An arginine on a helix sits at the heart of this site, with a tyrosine one turn along and several lysines nearby. The target is a DUF721 domain-containing protein from Croceimicrobium, possibly just one domain of it, and the binder is an antibody Fv. All structures and outcomes here are computed predictions, with no experimental check.

Target sequence: MDRNNTFKLGDAIGAFLKGHQLEERFFEAILKADWRDLMGDKVADKTNDISLEKGCLILYMSSAPLRQQLRLKQSRMIDYLNQKIGRGREPIRKVLIR

Starting design: VH: QVQLVQSGAEVKKPGASVKVSCKASGYTFTDYNISWVRQAPGQGLEWMGVIDGGGNTDYAQKLQGRVTMTTDTSTSTAYMELRSLRSDDTAVYYCARESKRGMDVWGQGTTVTVSS VL: DIQMTQSPSSLSASVGDRVTITCRASEDIGLGLSWYQQKPGKAPKLLIYAGDNLQTGVPSRFSGSGSGTDFTLTISSLQPEDFATYYCQQWLVGGTFGQGTKLEIK

A model of the two together, with the target as the first chain:
């Protein structure tokens, strides 16, 4: 039994069906924990909740003006977040701002 | 090759309006935002606003109410109109394509001079 | 709007020097900062995005660092072509530029 096996984020084949949801929960946890450090105080103060489902980052925000501003920056935000937390992968493919 | 070509220099009187054009070529126009940035003589860069492929805009707060940005997708051209001109609107006006990494392609600039 | 303050406003340096330019945001912007270079009579050029990532074709002597409110652009060994004006920009809320830092030959 390989109890001490090291998890490697690049092992996509071994993780495809079983680990894919675990990988997504891992990135979701990083996004939640680091959200203020990634997006700054103004965005974080108006973000009520974050979820990552099937590559879709869902942001629940309490400010209509800020939702409009971020919708104009979706492509830039996706690239930014994947670069900072994706660890060589692209866990975020689209953003939905609610 | 990706290119943004702006309309020529303009001289205007206070109270008038100016409309600067920015014609894009070498890429799919609606896939990228167009940002507008101006620079007064001897001064720094001032962000004016942005327009996306669907016509949605976000303007700098100080220009809200005086600026309108539009696009014509059939000609791949962005427009910026500034109304109620004042002498401190004298500047070089740039358009820039906003990629996922920032403003990566810029027009040559359009000088707008506001004087009586 | 988020205000961006650059320091110094101008700087004299010699070829081969290490130079540091700072940018301070009026509120925390995470890593949502870019750096631009502008030479006289030319449009600006993107150097660094997302705080510390070099744009394609930018020499490795340029580097960005910092997060939150305080950011730094460093040129490790100045070259003749680096004499220009440098601007920081936050892009997360609107797109505010700093006032610029003019880098001149000593």

Numbering runs sequentially along each chain, and binder residues are marked VH or VL. At the start, target R76 forms a salt bridge with VH E98, hydrogen-bonds to VL S34 and lies against VL W91. Each variant is built on, and compared with, the best design so far.

Q: Is VH D52F + VH D58E + VL Y49M + VL D52Q predicted to make the binder stick better?

A: No, predicted binding is far worse. Beforehand, VH D52 and D58 in CDR-H2 rest on target L72 and Q69, framework VL Y49 grazes target D79 and Q83, and VL D52 pairs with target K84. The variant has no reliable pose, and no single mutation can be blamed.

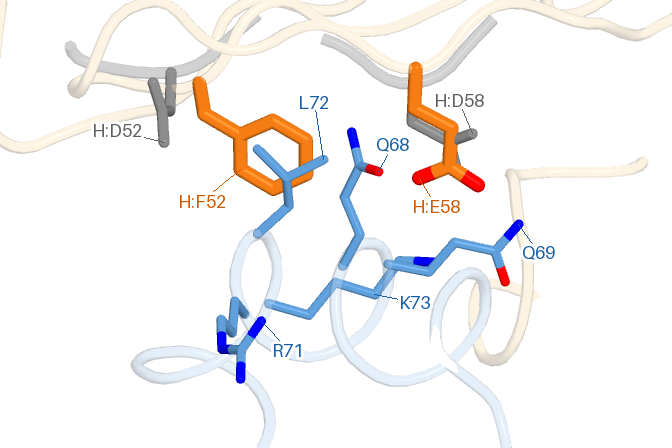
VH D52F + VH D58E overlaid on the earlier pose near target Q69 and L72, with old side chains gray, new ones orange and target residues blue. Only one of the repeated predictions is pictured each time, with dashes for its possible hydrogen bonds; the text counts only contacts that most of the models share.

Q: Might VL G51A be expected to bind more poorly?

A: No, it should bind better, and it is carried forward. Neither residue makes steady target contact. Alanine is less flexible than glycine and may steady CDR-L2, whose neighboring residues meet target Y80 and K84.

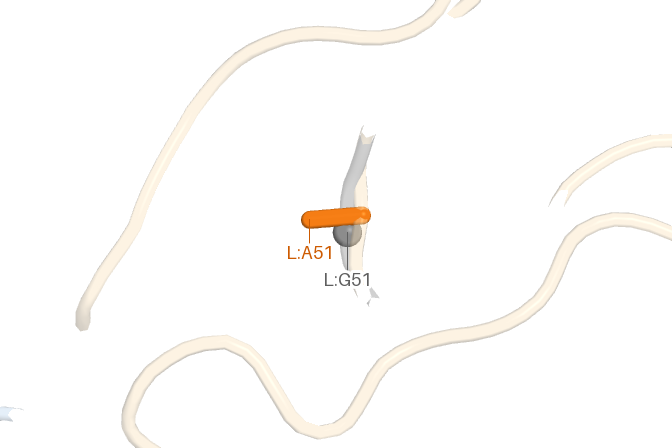
VL G51A, with no target residue close enough to draw.

Q: How is predicted binding affected by VH D52T + VH E98N + VL G32A + VL N53F?

A: Very negatively, with no dependable pose. VH E98N removes the charge paired with target R76, a plausible cause. However, the other mutations also alter residues that meet target L72 (VH D52), Y80 (VL G32), and Q83 and K84 (VL N53).

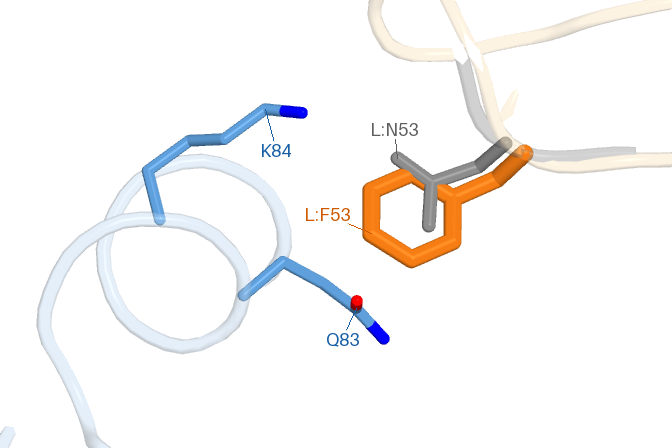
VL N53F overlaid on the earlier pose beside target Q83 and K84.

Q: Where does VH N33P + VL N53L land in the predictions, relative to the best design so far?

A: Above it, so both mutations are kept. In CDR-H1, VH P33 gives up a hydrogen bond to the target L72 backbone and only brushes that residue. VL L53 trades hydrogen bonds to target Q83 and K84 for packing against Q83. A stiffer loop or added nonpolar contact could outweigh the lost bonds.

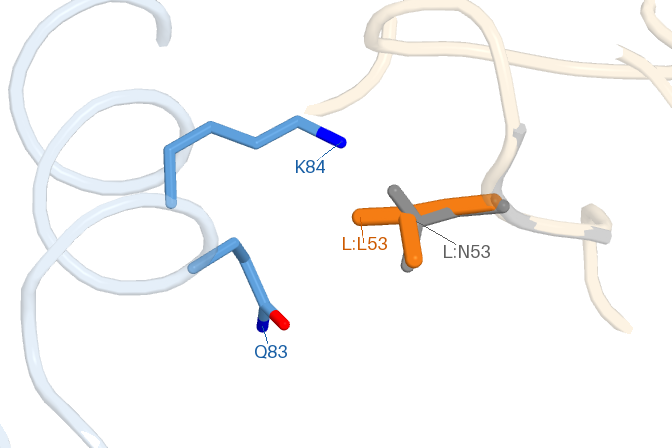
VL N53L beside target Q83 and K84.

Q: Is VH K100V + VH R101S predicted to bind less well?

A: Yes, far less well. VH V100 lies against target S75 and D79 as the lysine does, while VH S101 still skims target R76 but misses D79. Removing two positive CDR-H3 charges near the acidic D79 may be the cost.

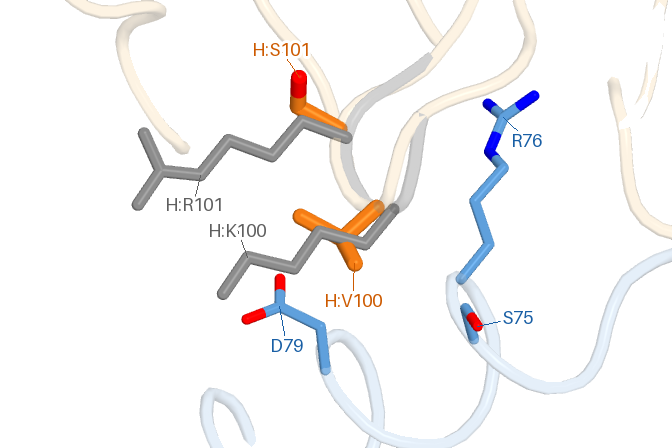
VH K100V + VH R101S near target S75, R76 and D79.

Q: Does VH K100H improve predicted binding?

A: No, it makes it worse. The contacts with target S75 and D79 persist, but histidine is shorter and mostly neutral, so it probably complements the aspartate less well.

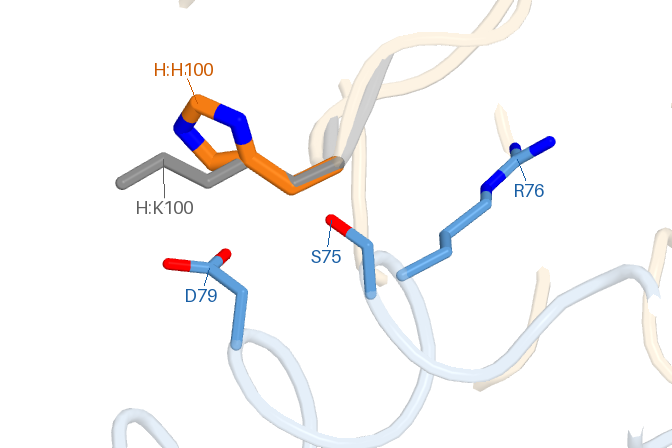
VH K100H near target S75, R76 and D79.

Q: Might VL G32P + VL L92E be expected to bind more poorly?

A: Yes, much poorer binding is expected, and the pose becomes uncertain. VL G32 lightly touches target Y80, and VL L92 in CDR-L3 rests on target M39. Proline could distort CDR-L1, and glutamate is a poor partner for a nonpolar methionine; either could be responsible.

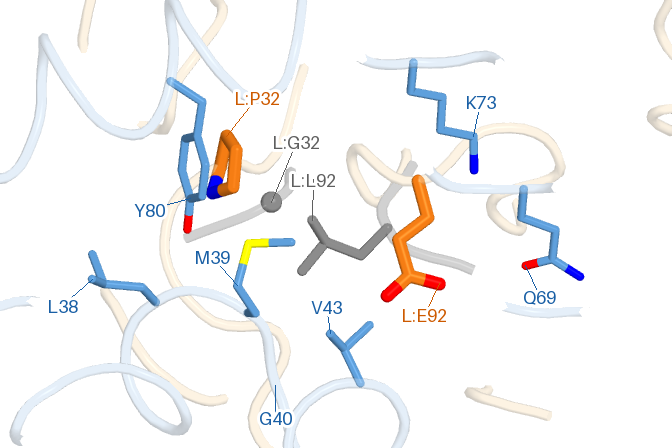
VL L92E + VL G32P overlaid on the earlier pose near target M39 and Y80.

Q: What does VL G30S do to predicted binding?

A: It lowers it sharply, leaving no trustworthy pose. This CDR-L1 glycine sits just against target D37, L38, G40 and Y80. There may be no room for a side chain, or the loop may need a backbone shape that glycine adopts most easily.

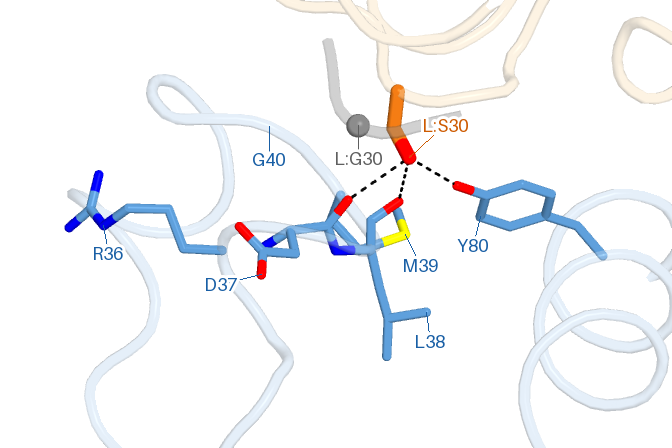
VL G30S near target D37, L38, G40 and Y80.

Q: Where is VH K100N predicted to land against the best design so far?

A: Below it. Asparagine also keeps the contacts with target S75 and D79, so the likely difference is again the loss of a long, positive side chain.

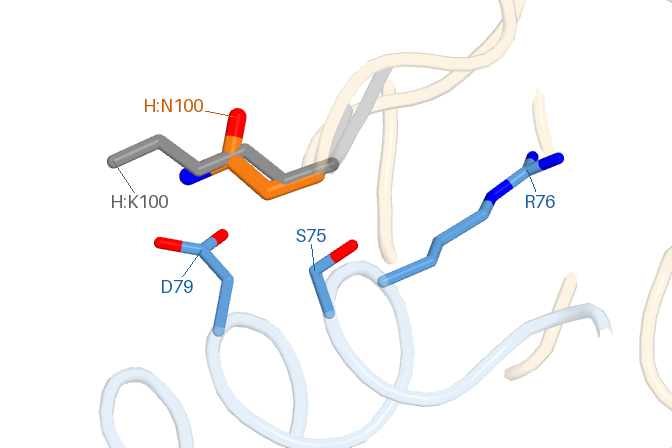
VH K100N near target S75, R76 and D79.

Q: Should VL A51I + VL L53N bind less well?

A: Yes, far less well by prediction, with no settled pose. VL L53N replaces the leucine on target Q83 with the asparagine that earlier designs accommodate. Suspicion therefore falls on the branched VL I51, which may crowd CDR-L2, though it is not tested alone.

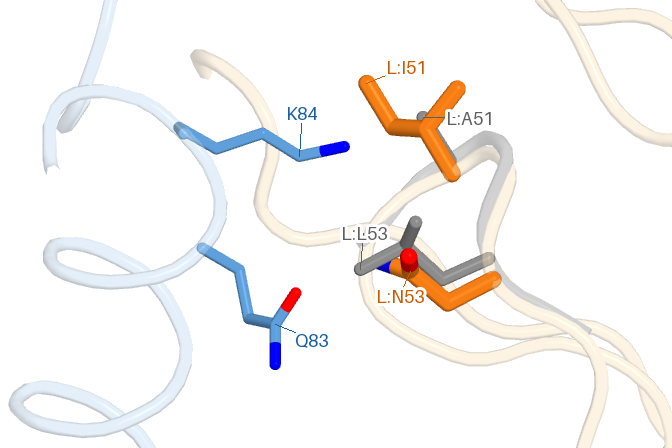
VL A51I + VL L53N near target Q83 and K84.

Q: Is VL Y49L predicted to strengthen binding?

A: No, it is predicted to weaken it greatly. Both residues only graze target D79, and the variant even adds packing of VH V50 on target L72 and VL W91 on target M77. The contacts do not explain the drop; perhaps this framework tyrosine supports nearby loops.

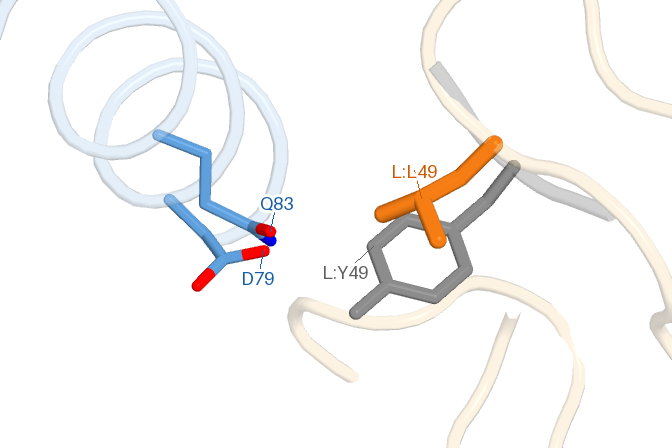
VL Y49L near target D79 and Q83.

Q: Might VH P33N + VL L53V be expected to bind more poorly?

A: No, binding should be similar, and the best design so far stands. VH N33 regains its hydrogen bond to the target L72 backbone, and VL V53 still sits on target Q83, while VL W91 loses a backbone hydrogen bond to target K73. These changes may offset one another.

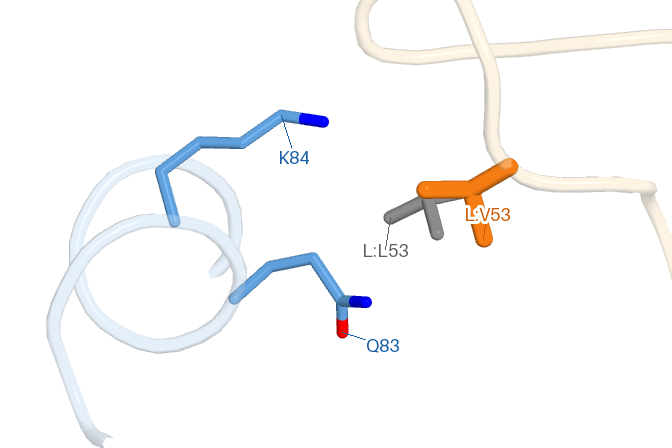
VL L53V beside target Q83 and K84.

Q: How is predicted binding affected by VH R101Y + VL D52W + VL W91R + VL L92W?

A: It falls steeply, and no credible pose emerges. VL W91R puts a positive charge where tryptophan lies on target R76 and Y80, risking repulsion. The other mutations bring bulky rings to positions near target D79 (VH R101), K84 (VL D52) and M39 (VL L92), so the cause stays open.

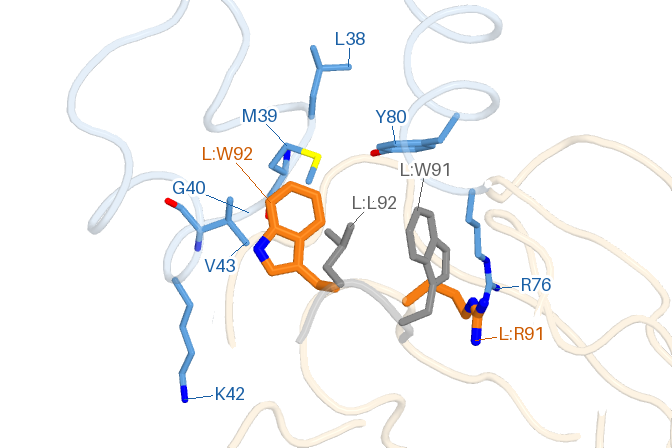
VL W91R + VL L92W overlaid on the earlier pose near target M39, R76 and Y80.

Q: Where do the predictions place VH G53A + VH S99G + VL G32A + VL D52N?

A: Above the best design so far, which it replaces. VL N52 holds target K84 by a hydrogen bond instead of a salt bridge. VH A53 stays clear of the target, while VH G99 and VL A32 keep light contact with target R76 and Y80, respectively. VL W91 gains packing on target M77, and VL V93 loses it on target L66. The loops may fit better, but no mutation can take individual credit.

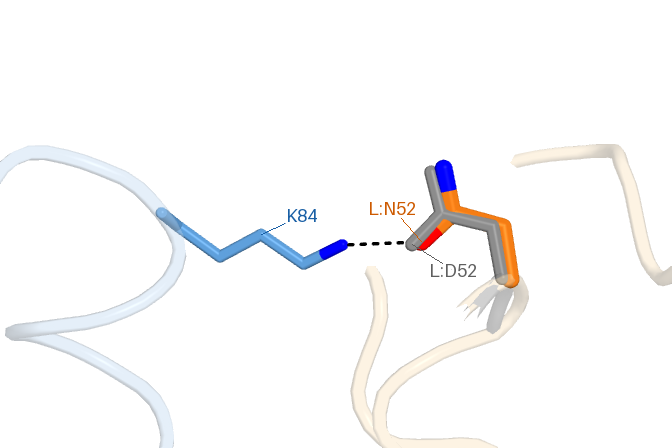
VL D52N beside target K84.

Q: Is VH N56D + VL L31I + VL S34V + VL V93T predicted to bind less well?

A: Yes, by a wide margin. VL I31 loses the leucine's packing and backbone hydrogen bond with target Y80, engaging target L38 instead. VL V34 cannot make serine's hydrogen bond to target R76. VH D56 loses a faint contact with target L72, and VL T93 settles on target Q69. The weakened hold on R76 and Y80 seems the likeliest cause.

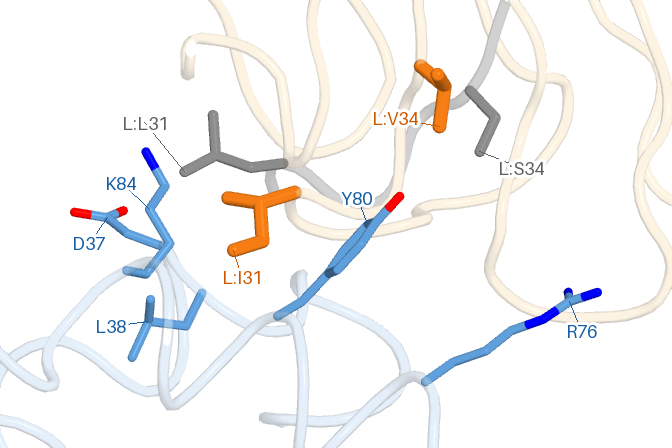
VL L31I + VL S34V near target L38, R76, Y80 and K84.

Q: Does VH D52L make the modelled binder stick better?

A: No, predicted binding is worse. Leucine might seem a natural partner for target L72, yet it makes less contact than the aspartate, and VH N56 packs there instead. The small polar residue may help shape CDR-H2.

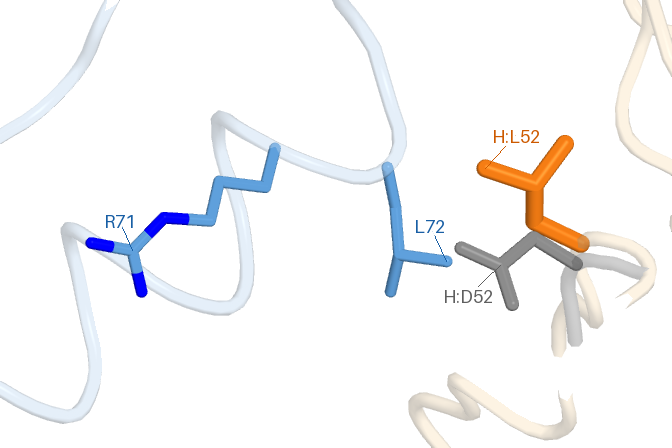
VH D52L near target R71 and L72.

Q: Might VH K100R be expected to bind more poorly?

A: No, about the same binding is expected, and the lysine stays. Both residues lie against target D79. Alongside the histidine and asparagine results, this suggests that length and positive charge matter here.

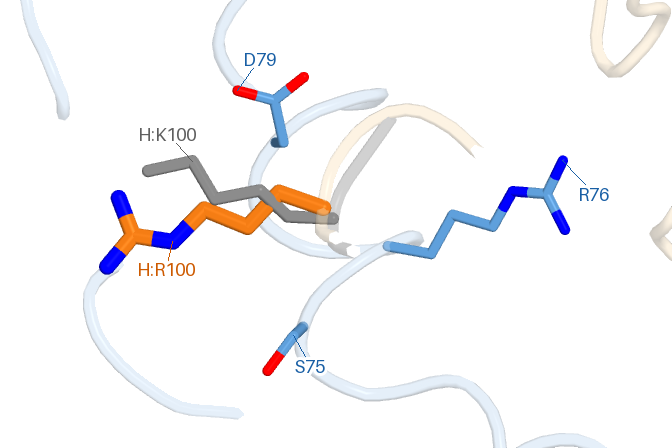
VH K100R near target S75, R76 and D79.

The best design overall carries VH N33P + VH G53A + VH S99G + VL G32A + VL G51A + VL D52N + VL N53L. It is predicted to bind far better than the start, with a confidently modelled interface.

Final design: VH: QVQLVQSGAEVKKPGASVKVSCKASGYTFTDYPISWVRQAPGQGLEWMGVIDAGGNTDYAQKLQGRVTMTTDTSTSTAYMELRSLRSDDTAVYYCAREGKRGMDVWGQGTTVTVSS VL: DIQMTQSPSSLSASVGDRVTITCRASEDIGLALSWYQQKPGKAPKLLIYAANLLQTGVPSRFSGSGSGTDFTLTISSLQPEDFATYYCQQWLVGGTFGQGTKLEIK

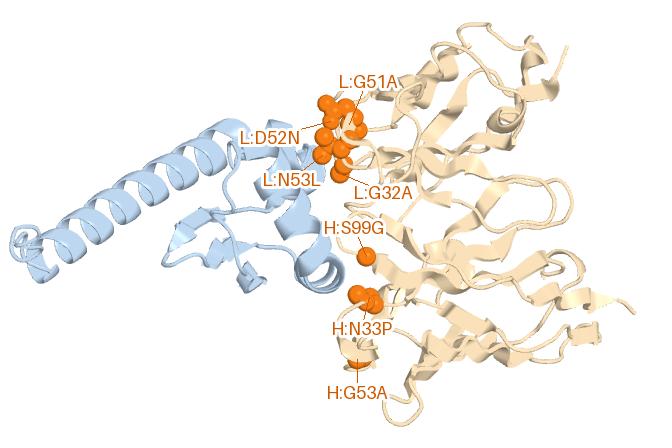
The whole final complex, with the target pale blue, the binder pale orange and side chains that differ from the start as orange spheres.

The predictions favor a binder that holds target R76 and Y80 with acidic VH E98, hydrogen-bonding VL S34, aromatic VL W91 and nonpolar VL L31, though these are only ever changed in combination. Target D79 favors lysine or arginine at VH 100. Target M39 and Q83 are well served by nonpolar side chains at VL 92 and VL 53, target K42 pairs with acidic VL E27, and a neutral hydrogen-bonding partner at VL 52 suffices for target K84.

Single mutations favor alanine at VL 51 and keeping VL G30, VL Y49 and VH D52, even though the first three make little or no target contact. The predictions argue against neutral residues at VH 100, even a small side chain at VL 30 and, less certainly, several bulky substitutions at once in the contact loops.